The starting design is a 63-residue helical minibinder that sits with its first two helices against acyl carrier protein from Pseudomonadota. All structures and binding outcomes here are computed predictions, not measurements.

Target: MDTTIDRLRLLLAKDYALDPAALALDAPLDSLGIDSLALAELMFTIEDEFEVAIPGDPVPLRTVGDVVDYIDALVAAKQAGGAVGGVDAARAASNP

Starting design: PSTAAQVAALAPRGARRGSEEIYAMANWLRFLFREAGSPYADEVDRTVDEVLREYRRLMARLQ

Folding the sequences together gives this model.
Amino acid sequence: MDTTIDRLRLLLAKDYALDPAALALDAPLDSLGIDSLALAELMFTIEDEFEVAIPGDPVPLRTVGDVVDYIDALVAAKQAGGAVGGVDAARAASNP
Amino acid sequence: PSTAAQVAALAPRGARRGSEEIYAMANWLRFLFREAGSPYADEVDRTVDEVLREYRRLMARLQ
């Protein structure tokens, strides 16, 4: 029942002391005080939380919605390519 | 702790999942600091290189 944004909000509220009301999809991550180190930590917390592998080919993430979309693409790629362990589908889904 | 120490503290998380994960963590750290225009981007590059060197050294010793 939990959506990606709901799970991300809980993660950010608990682990990063962020106000859940400020976590709109269009909120820029830097406006929330999430710097480059915090975002890197978040990506690897996301691996644990969503049980996905973060690809080694980074993409720009500017807003909360960008992170949500990225997580959704990784989850979808895991389900679609689970037998072959393909993270390439997540990259393709986020554009050439 | 300095920015370099904080970056180095992340390496065990990547190493827990294997060599591909530590390289992914390295790539994300380099990218995110440069994308933000951080004044620490060069320090992060150096720290990541040191972490990867140490990781490779440890893996070689397991043989």

On binder helix 1, Gln6 and Leu10 rest against target Leu37 and Glu41, while Arg13 and Arg17 form salt bridges with an acidic patch at target Glu47 and Asp48. Helix 2 lays mostly hydrophobic side chains across the target's helical surface from Ser36 to Phe44 and its loop from Ile54 to Leu61. Binder Trp28 reaches both.

Each variant is made from, and compared with, the best design so far, called the template. Residues belong to the binder unless marked as the target's.

## Variant 1

Phe31, on helix 2, lies against target Pro58, Val59 and Pro60. Should we expect p.Phe31Leu to leave binding intact, or change it?

Result: Predicted binding changes greatly for the worse, and no reliable bound position emerges. Leucine is also hydrophobic, but probably cannot cover this loop as the broad ring does.

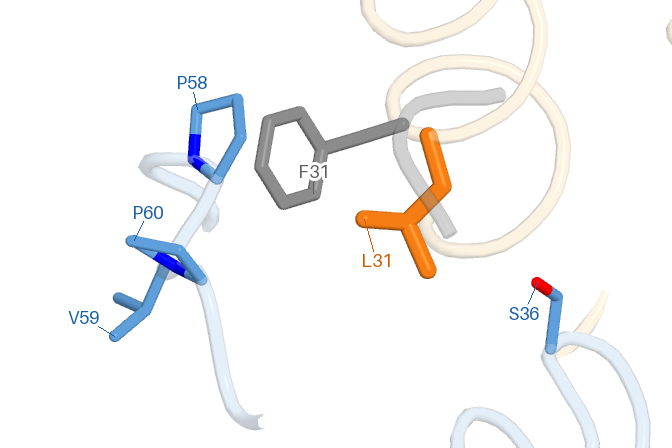
p.Phe31Leu near target Pro58, Val59 and Pro60, with the old side chain gray, the new one orange and target residues blue. Each close-up shows one of several predicted models, with close polar atoms joined by dashes; the discussion ignores those that don't recur across predictions.

## Variant 2

Arg30, on helix 2, makes no lasting contact with the target. What is the likely effect of p.Arg30Ser?

Result: Likely no real change, and the template stays. Serine also makes no lasting contact, suggesting that the interface does not need this charge.

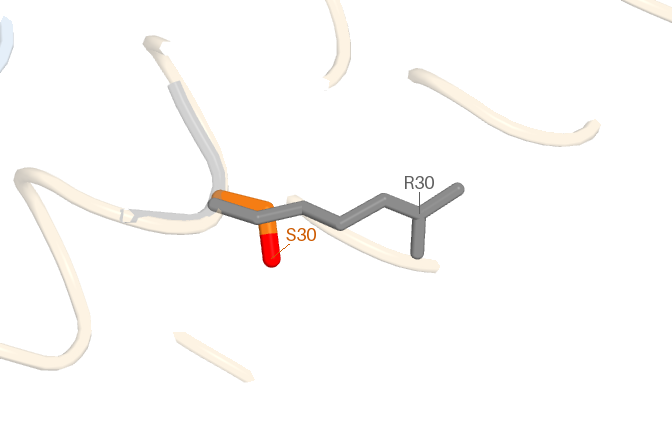
p.Arg30Ser, with no target residue near enough to draw.

## Variant 3

Phe33, on helix 2, contacts target Ser36 and Leu37. Would you expect p.Phe33Leu to help the binder engage the target?

Result: No, it is predicted to hinder engagement. The binder cannot be placed with confidence, so a need for the ring's larger surface is only an inference.

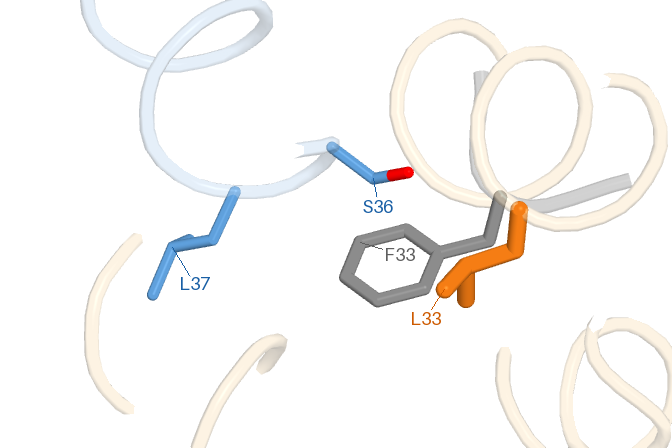
p.Phe33Leu beside target Ser36 and Leu37.

## Variant 4

Glu21, on helix 2, sits near the like charge of target Glu47. Gly14 and Arg16 on helix 1, and Leu58 on helix 3, have no consistent target partners. True or false: with p.Gly14Ala + p.Arg16Ala + p.Glu21Ser + p.Leu58Glu, the binder no longer binds as well as the template.

Result: False; it is predicted to bind better and becomes the template. Ala14 and Ser21 graze target Phe44, while Ala16 and Glu58 stay out of the interface. Relief of charge repulsion and a helix steadied by alanine are both plausible, but this variant cannot separate them.

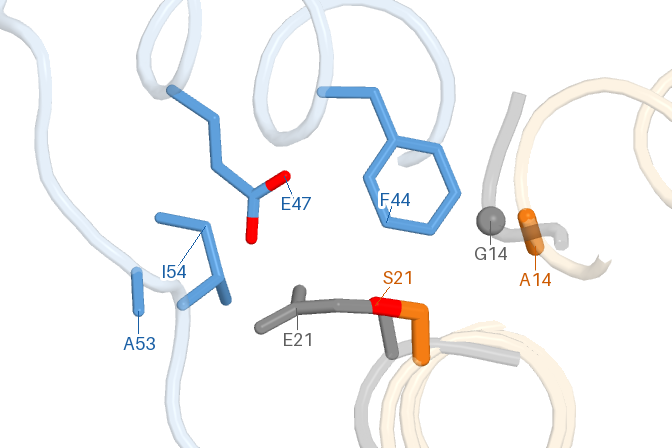
p.Glu21Ser + p.Gly14Ala, with target Phe44, Glu47, Ala53 and Ile54.

## Variant 5

On helix 2, Leu32 nestles against target Ser36, Leu39 and Ala40, its backbone hydrogen-bonded to that serine, which Ala36 also brushes. Thr3 and Ser19 lie outside the interface. What happens to affinity with p.Thr3Val + p.Ser19Pro + p.Leu32Phe + p.Ala36Ser?

Result: Predicted affinity holds steady, and the template stays. Phe32 keeps leucine's contacts and adds target Met43 and Leu61, the new serine hydrogen-bonds to target Ser36, and Val3 and Pro19 remain uninvolved. There seems to be room for a ring at position 32, though the added contacts bring no net gain in this combination.

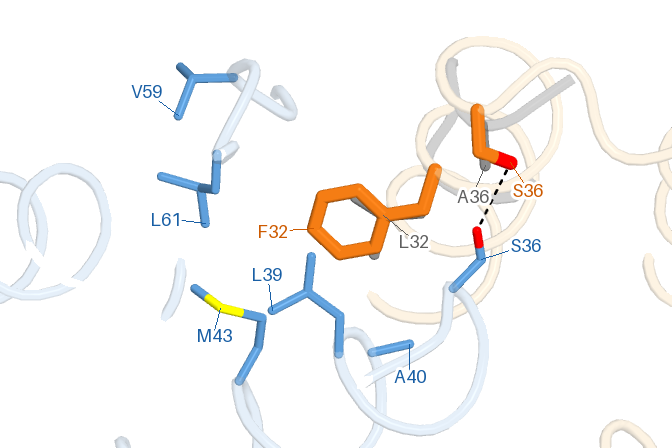
p.Leu32Phe + p.Ala36Ser among target Ser36, Leu39, Ala40, Met43 and Leu61.

## Variant 6

Ala36 only brushes target Ser36. Would p.Ala36Val hurt the binder's grip?

Result: No, modelled binding holds steady, and the template is unchanged. Valine touches the same serine just as lightly, so its extra bulk apparently finds little to cover.

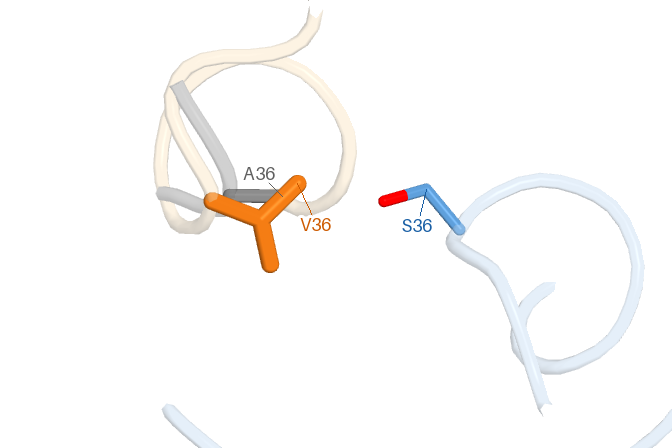
p.Ala36Val next to target Ser36.

## Variant 7

In the current template, Phe33 still meets target Ser36 and Leu37. Should we expect p.Phe33Leu to leave binding intact in this background, or change it?

Result: The prediction is again a change for the worse. Leu33 retains target Ser36 but loses target Leu37, suggesting that the ring supplies the reach to this hydrophobic partner.

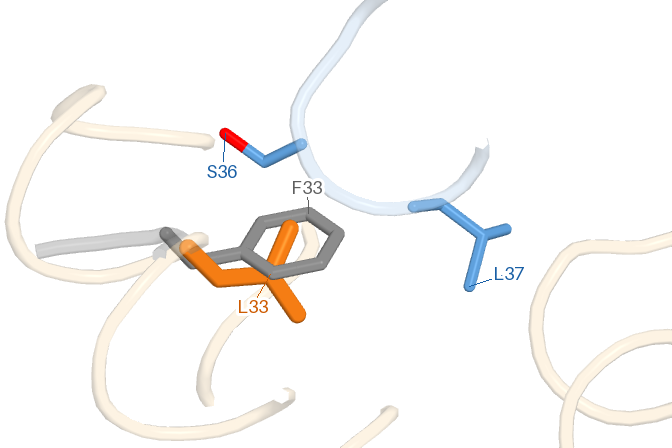
p.Phe33Leu with target Ser36 and Leu37.

## Variant 8

Pro12 lies within helix 1, without a regular target contact. What is the likely effect of p.Pro12Leu?

Result: A predicted gain in binding, making this the template. Leu12 stays out of the interface, but Leu10 gains contact with target Ala40 and Phe44, and Arg13 forms a salt bridge to target Glu41. Proline lacks the backbone hydrogen that helical bonding uses, so replacing it may let helix 1 settle better against the target.

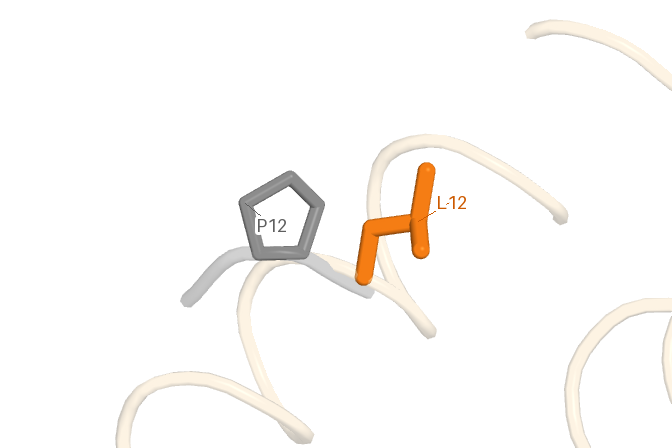
p.Pro12Leu, with no target residue within drawing range.

## Variant 9

Ala36 remains in glancing contact with target Ser36. Would you expect p.Ala36Ser alone to help engagement?

Result: No, predicted engagement seems unaffected, and alanine stays. The new hydroxyl hydrogen-bonds to target Ser36, but may merely replace equally good bonds to water.

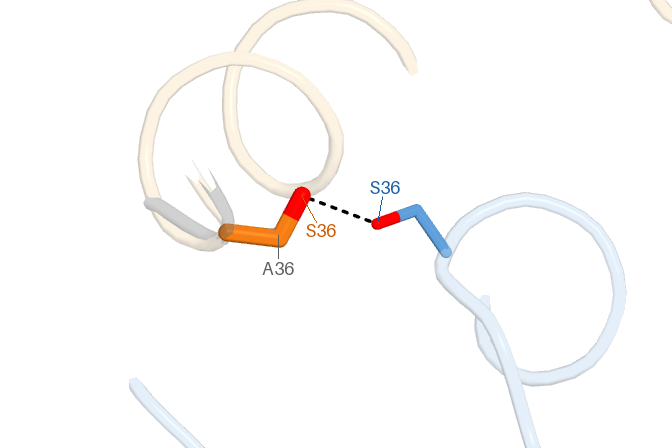
p.Ala36Ser beside target Ser36.

## Variant 10

Val7, on helix 1, lightly touches target Leu37. True or false: with p.Val7Thr, the binder no longer binds as well as the template.

Result: True, it is predicted to bind less well. Thr7 sits more fully against target Leu37, but Gln6 loses that partner and Leu10 loses target Ala40 and Glu41. Meanwhile Ala24 and Trp28 gain target Phe44, and Met25 gains target Glu41. The polar hydroxyl may shift how the helices sit, at a net cost.

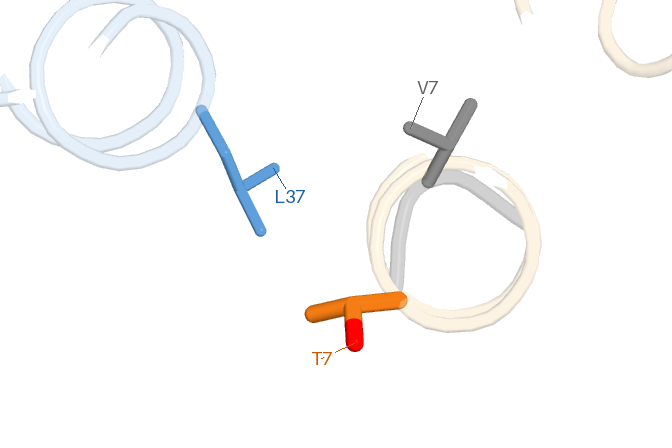
p.Val7Thr near target Leu37.

## Variant 11

Phe31 spans target Pro58, Val59 and Pro60. What happens to affinity when p.Phe31Ile is introduced?

Result: Computed affinity falls. Ile31 reaches only target Pro58. Together with the earlier leucine, this suggests that the loop prefers a flat aromatic face to a smaller branched chain.

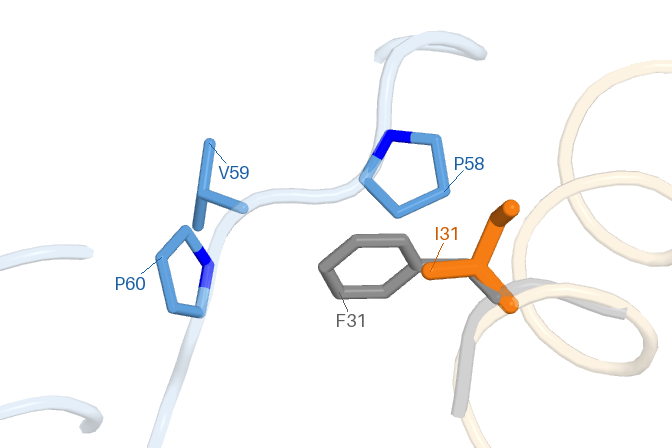
p.Phe31Ile with target Pro58, Val59 and Pro60.

## Variant 12

Ala24, on helix 2, just reaches target Ile54, Pro55 and Gly56. Would p.Ala24Glu hurt the binder's grip?

Result: Yes, predicted binding weakens sharply, leaving no dependable model of the complex. Glutamate probably crowds the loop and brings a charge where water has limited access.

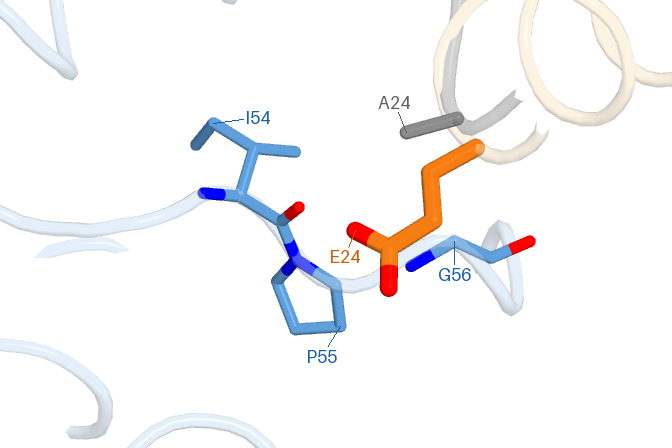
p.Ala24Glu laid onto the template's pose, with target Ile54, Pro55 and Gly56.

## Variant 13

On helix 2, Asn27 hydrogen-bonds to the backbone of target Gly56 and leans on target Pro58. Leu32 and Phe33 together cover target Ser36, Leu37, Leu39 and Ala40, while Glu20 has no stable contact. Should we expect p.Glu20Asp + p.Asn27Tyr + p.Leu32Ile + p.Phe33Leu to leave binding intact, or change it?

Result: Predicted binding becomes far worse, and the binder's placement is uncertain. On its own p.Phe33Leu is already unfavorable. Losing asparagine's hydrogen bond may add to the cost, but the other substitutions are not isolated.

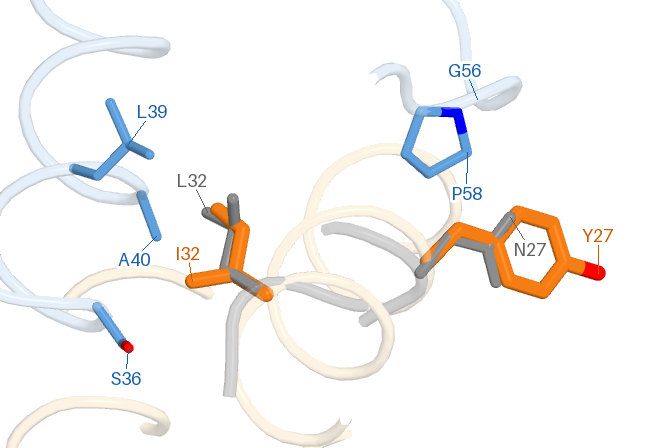
p.Leu32Ile + p.Asn27Tyr, with target Ser36, Leu39, Ala40, Gly56 and Pro58.

## Variant 14

Leu10 and Met25 both contact target Ala40 and Phe44, with Leu10 also meeting target Glu41. Ala24 and Asn27 face the target loop around Gly56. What is the likely effect of p.Leu10Val + p.Ala24Gly + p.Met25Phe + p.Asn27Met?

Result: A large predicted loss in binding, with no trustworthy bound arrangement. Altered packing, a flexible glycine within the helix and the loss of asparagine's amide could each contribute.

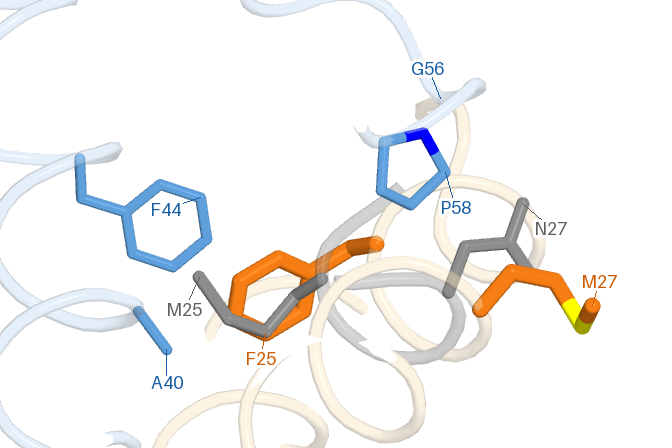
p.Met25Phe + p.Asn27Met laid onto the template's pose, with target Ala40, Phe44, Gly56 and Pro58.

## Variant 15

Ala14 rests on target Phe44, Ala24 and Phe31 meet the target loop, and Phe33 covers target Ser36 and Leu37. Would you expect p.Ala14Gln + p.Ala24Trp + p.Phe31Tyr + p.Phe33Arg to help engagement?

Result: No, it is expected to hinder engagement severely, and no convincing complex emerges. Larger residues may not fit the alanine sites, and added polarity may not suit the phenylalanine sites, but none can be singled out.

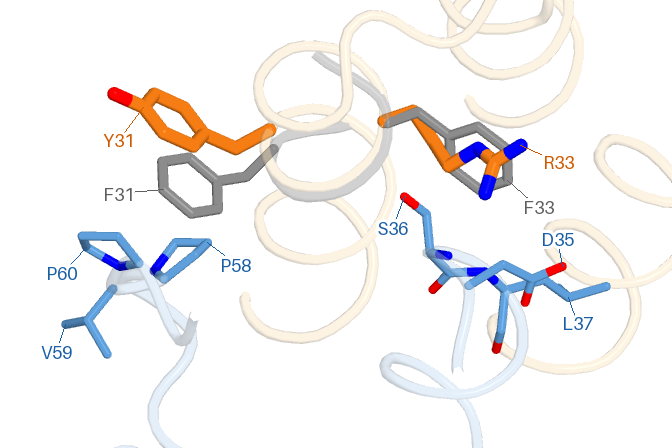
p.Phe31Tyr + p.Phe33Arg laid onto the template's pose, with target Asp35 to Leu37 and Pro58 to Pro60.

## Variant 16

Ala11, on helix 1, has no persistent target contact. True or false: with p.Ala11Leu, the binder no longer binds as well as the template.

Result: False; modelled binding improves, and this becomes the template. Leu11 stays outside the interface, and Leu10 even loses target Ala40. The contacts do not explain the gain.

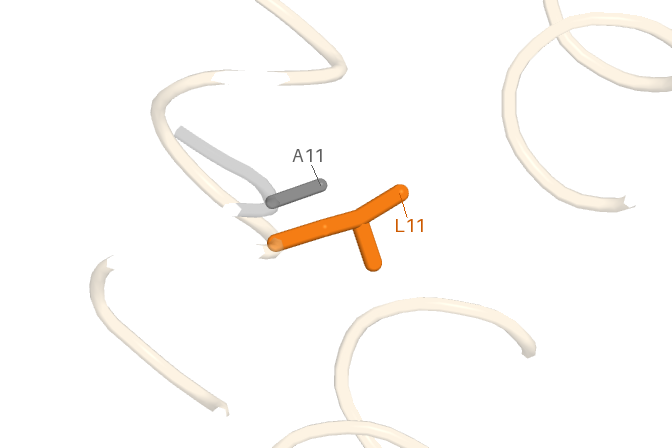
p.Ala11Leu, with no target residue close enough to show.

## Variant 17

Leu32 lies against target Ser36, Leu39 and Ala40. What happens to affinity when p.Leu32Gln is introduced?

Result: Predicted affinity falls. Gln32 keeps the contacts with target Ser36 and Leu39, but trades packing against target Ala40 for a hydrogen bond to its backbone. Leu10 also picks up target Leu37. The new bond probably does not repay the cost of putting an amide on a largely nonpolar patch.

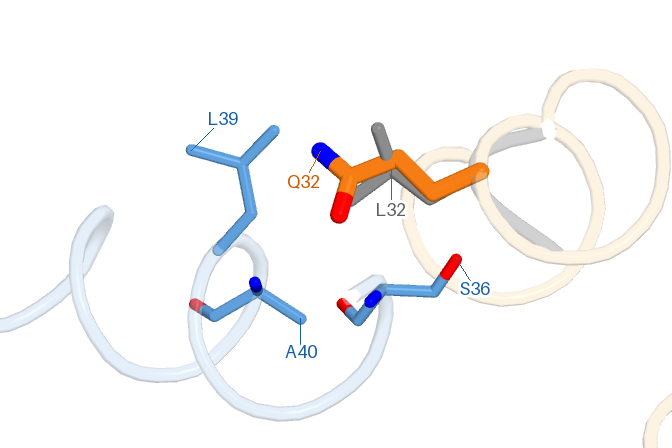
p.Leu32Gln with target Ser36, Leu39 and Ala40.

## Variant 18

Ala14 and Arg17 contact target Phe44, and Arg17 also pairs with target Glu47 and Asp48. Leu29 touches target Ala40, part of the patch that Leu32 covers. Would p.Ala14Gly + p.Arg17Asn + p.Leu29Met + p.Leu32Gln hurt the binder's grip?

Result: Yes, predicted binding weakens greatly. Gly14 and Asn17 lose their hold on the target. Met29 keeps target Ala40, while Gln32 retains only target Ser36 and Leu39. The lost helix 1 packing and salt bridges plausibly add to the cost of p.Leu32Gln.

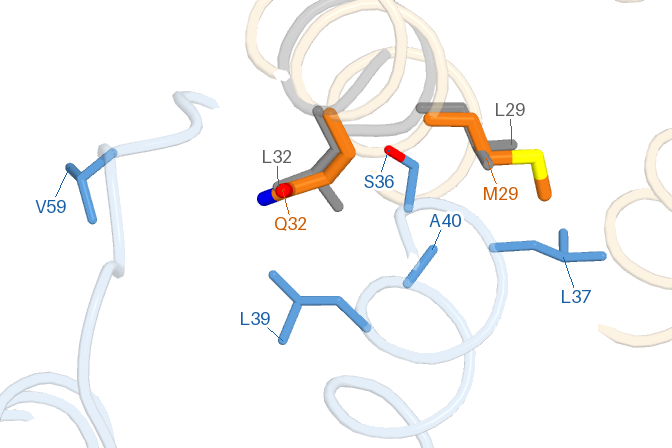
p.Leu32Gln + p.Leu29Met near target Ser36, Leu37, Leu39 and Ala40.

## Variant 19

Ala14 sets its methyl group against target Phe44. Should we expect p.Ala14Gly alone to leave binding intact, or change it?

Result: Predicted binding changes greatly for the worse. Gly14 makes no lasting target contact. Removing the methyl probably both sacrifices close packing and loosens the helix, which supports a role for alanine in the gain of variant 4.

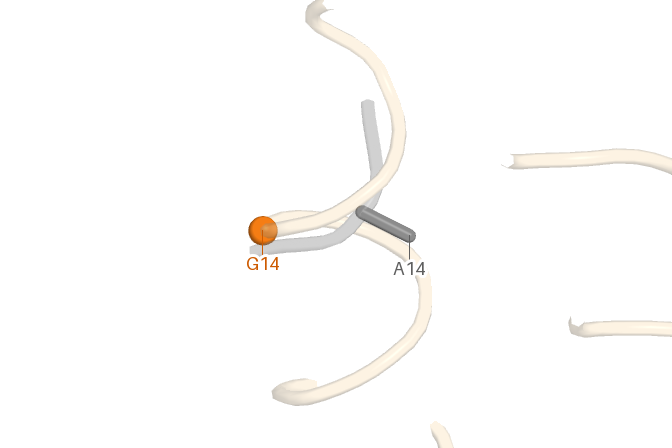
p.Ala14Gly with the old binder laid onto the new pose and no target residue near enough to draw.

## The best design and what the target favors

Variant 16 is the best overall, with predicted binding far better than the starting design's. It carries p.Ala11Leu + p.Pro12Leu + p.Gly14Ala + p.Arg16Ala + p.Glu21Ser + p.Leu58Glu, and its interface is modelled with confidence.

Final design: PSTAAQVAALLLRAAARGSESIYAMANWLRFLFREAGSPYADEVDRTVDEVLREYRREMARLQ

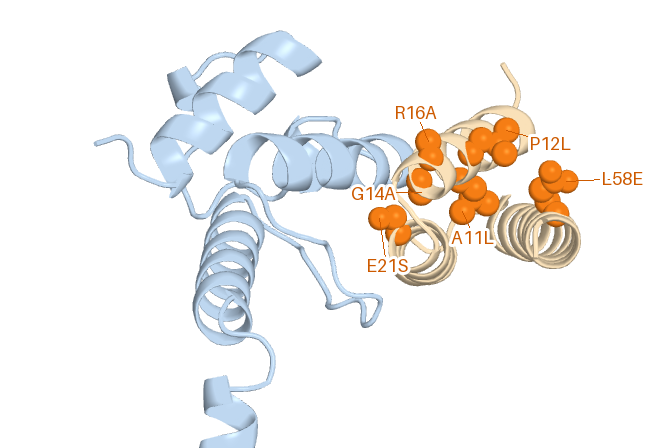
The final complex, with the target pale blue, the binder pale orange and side chains that differ from the start as orange spheres.

On helix 2, the predictions favor aromatic Phe31 against the target's Pro58 to Pro60, Phe33 reaching target Leu37, and a hydrophobic residue at position 32. Trp28 and Asn27 add packing and hydrogen bonds to the loop's backbone, and Met25 and Leu29 cover target Ala40, though none of these is varied alone.

On helix 1, they favor alanine at position 14 against target Phe44, and leucines at positions 11 and 12, which appear to act indirectly. The best design also keeps Leu10 against that ring, with Arg13 and Arg17 facing target Glu41, Glu47 and Asp48.

The predictions argue against proline at position 12, glycine at 14, threonine at 7, glutamate at 24, glutamine at 32, and smaller aliphatic side chains at 31 or 33. Positions 30 and 36 tolerate the substitutions tried, but even an added hydrogen bond at 36 brings no predicted gain.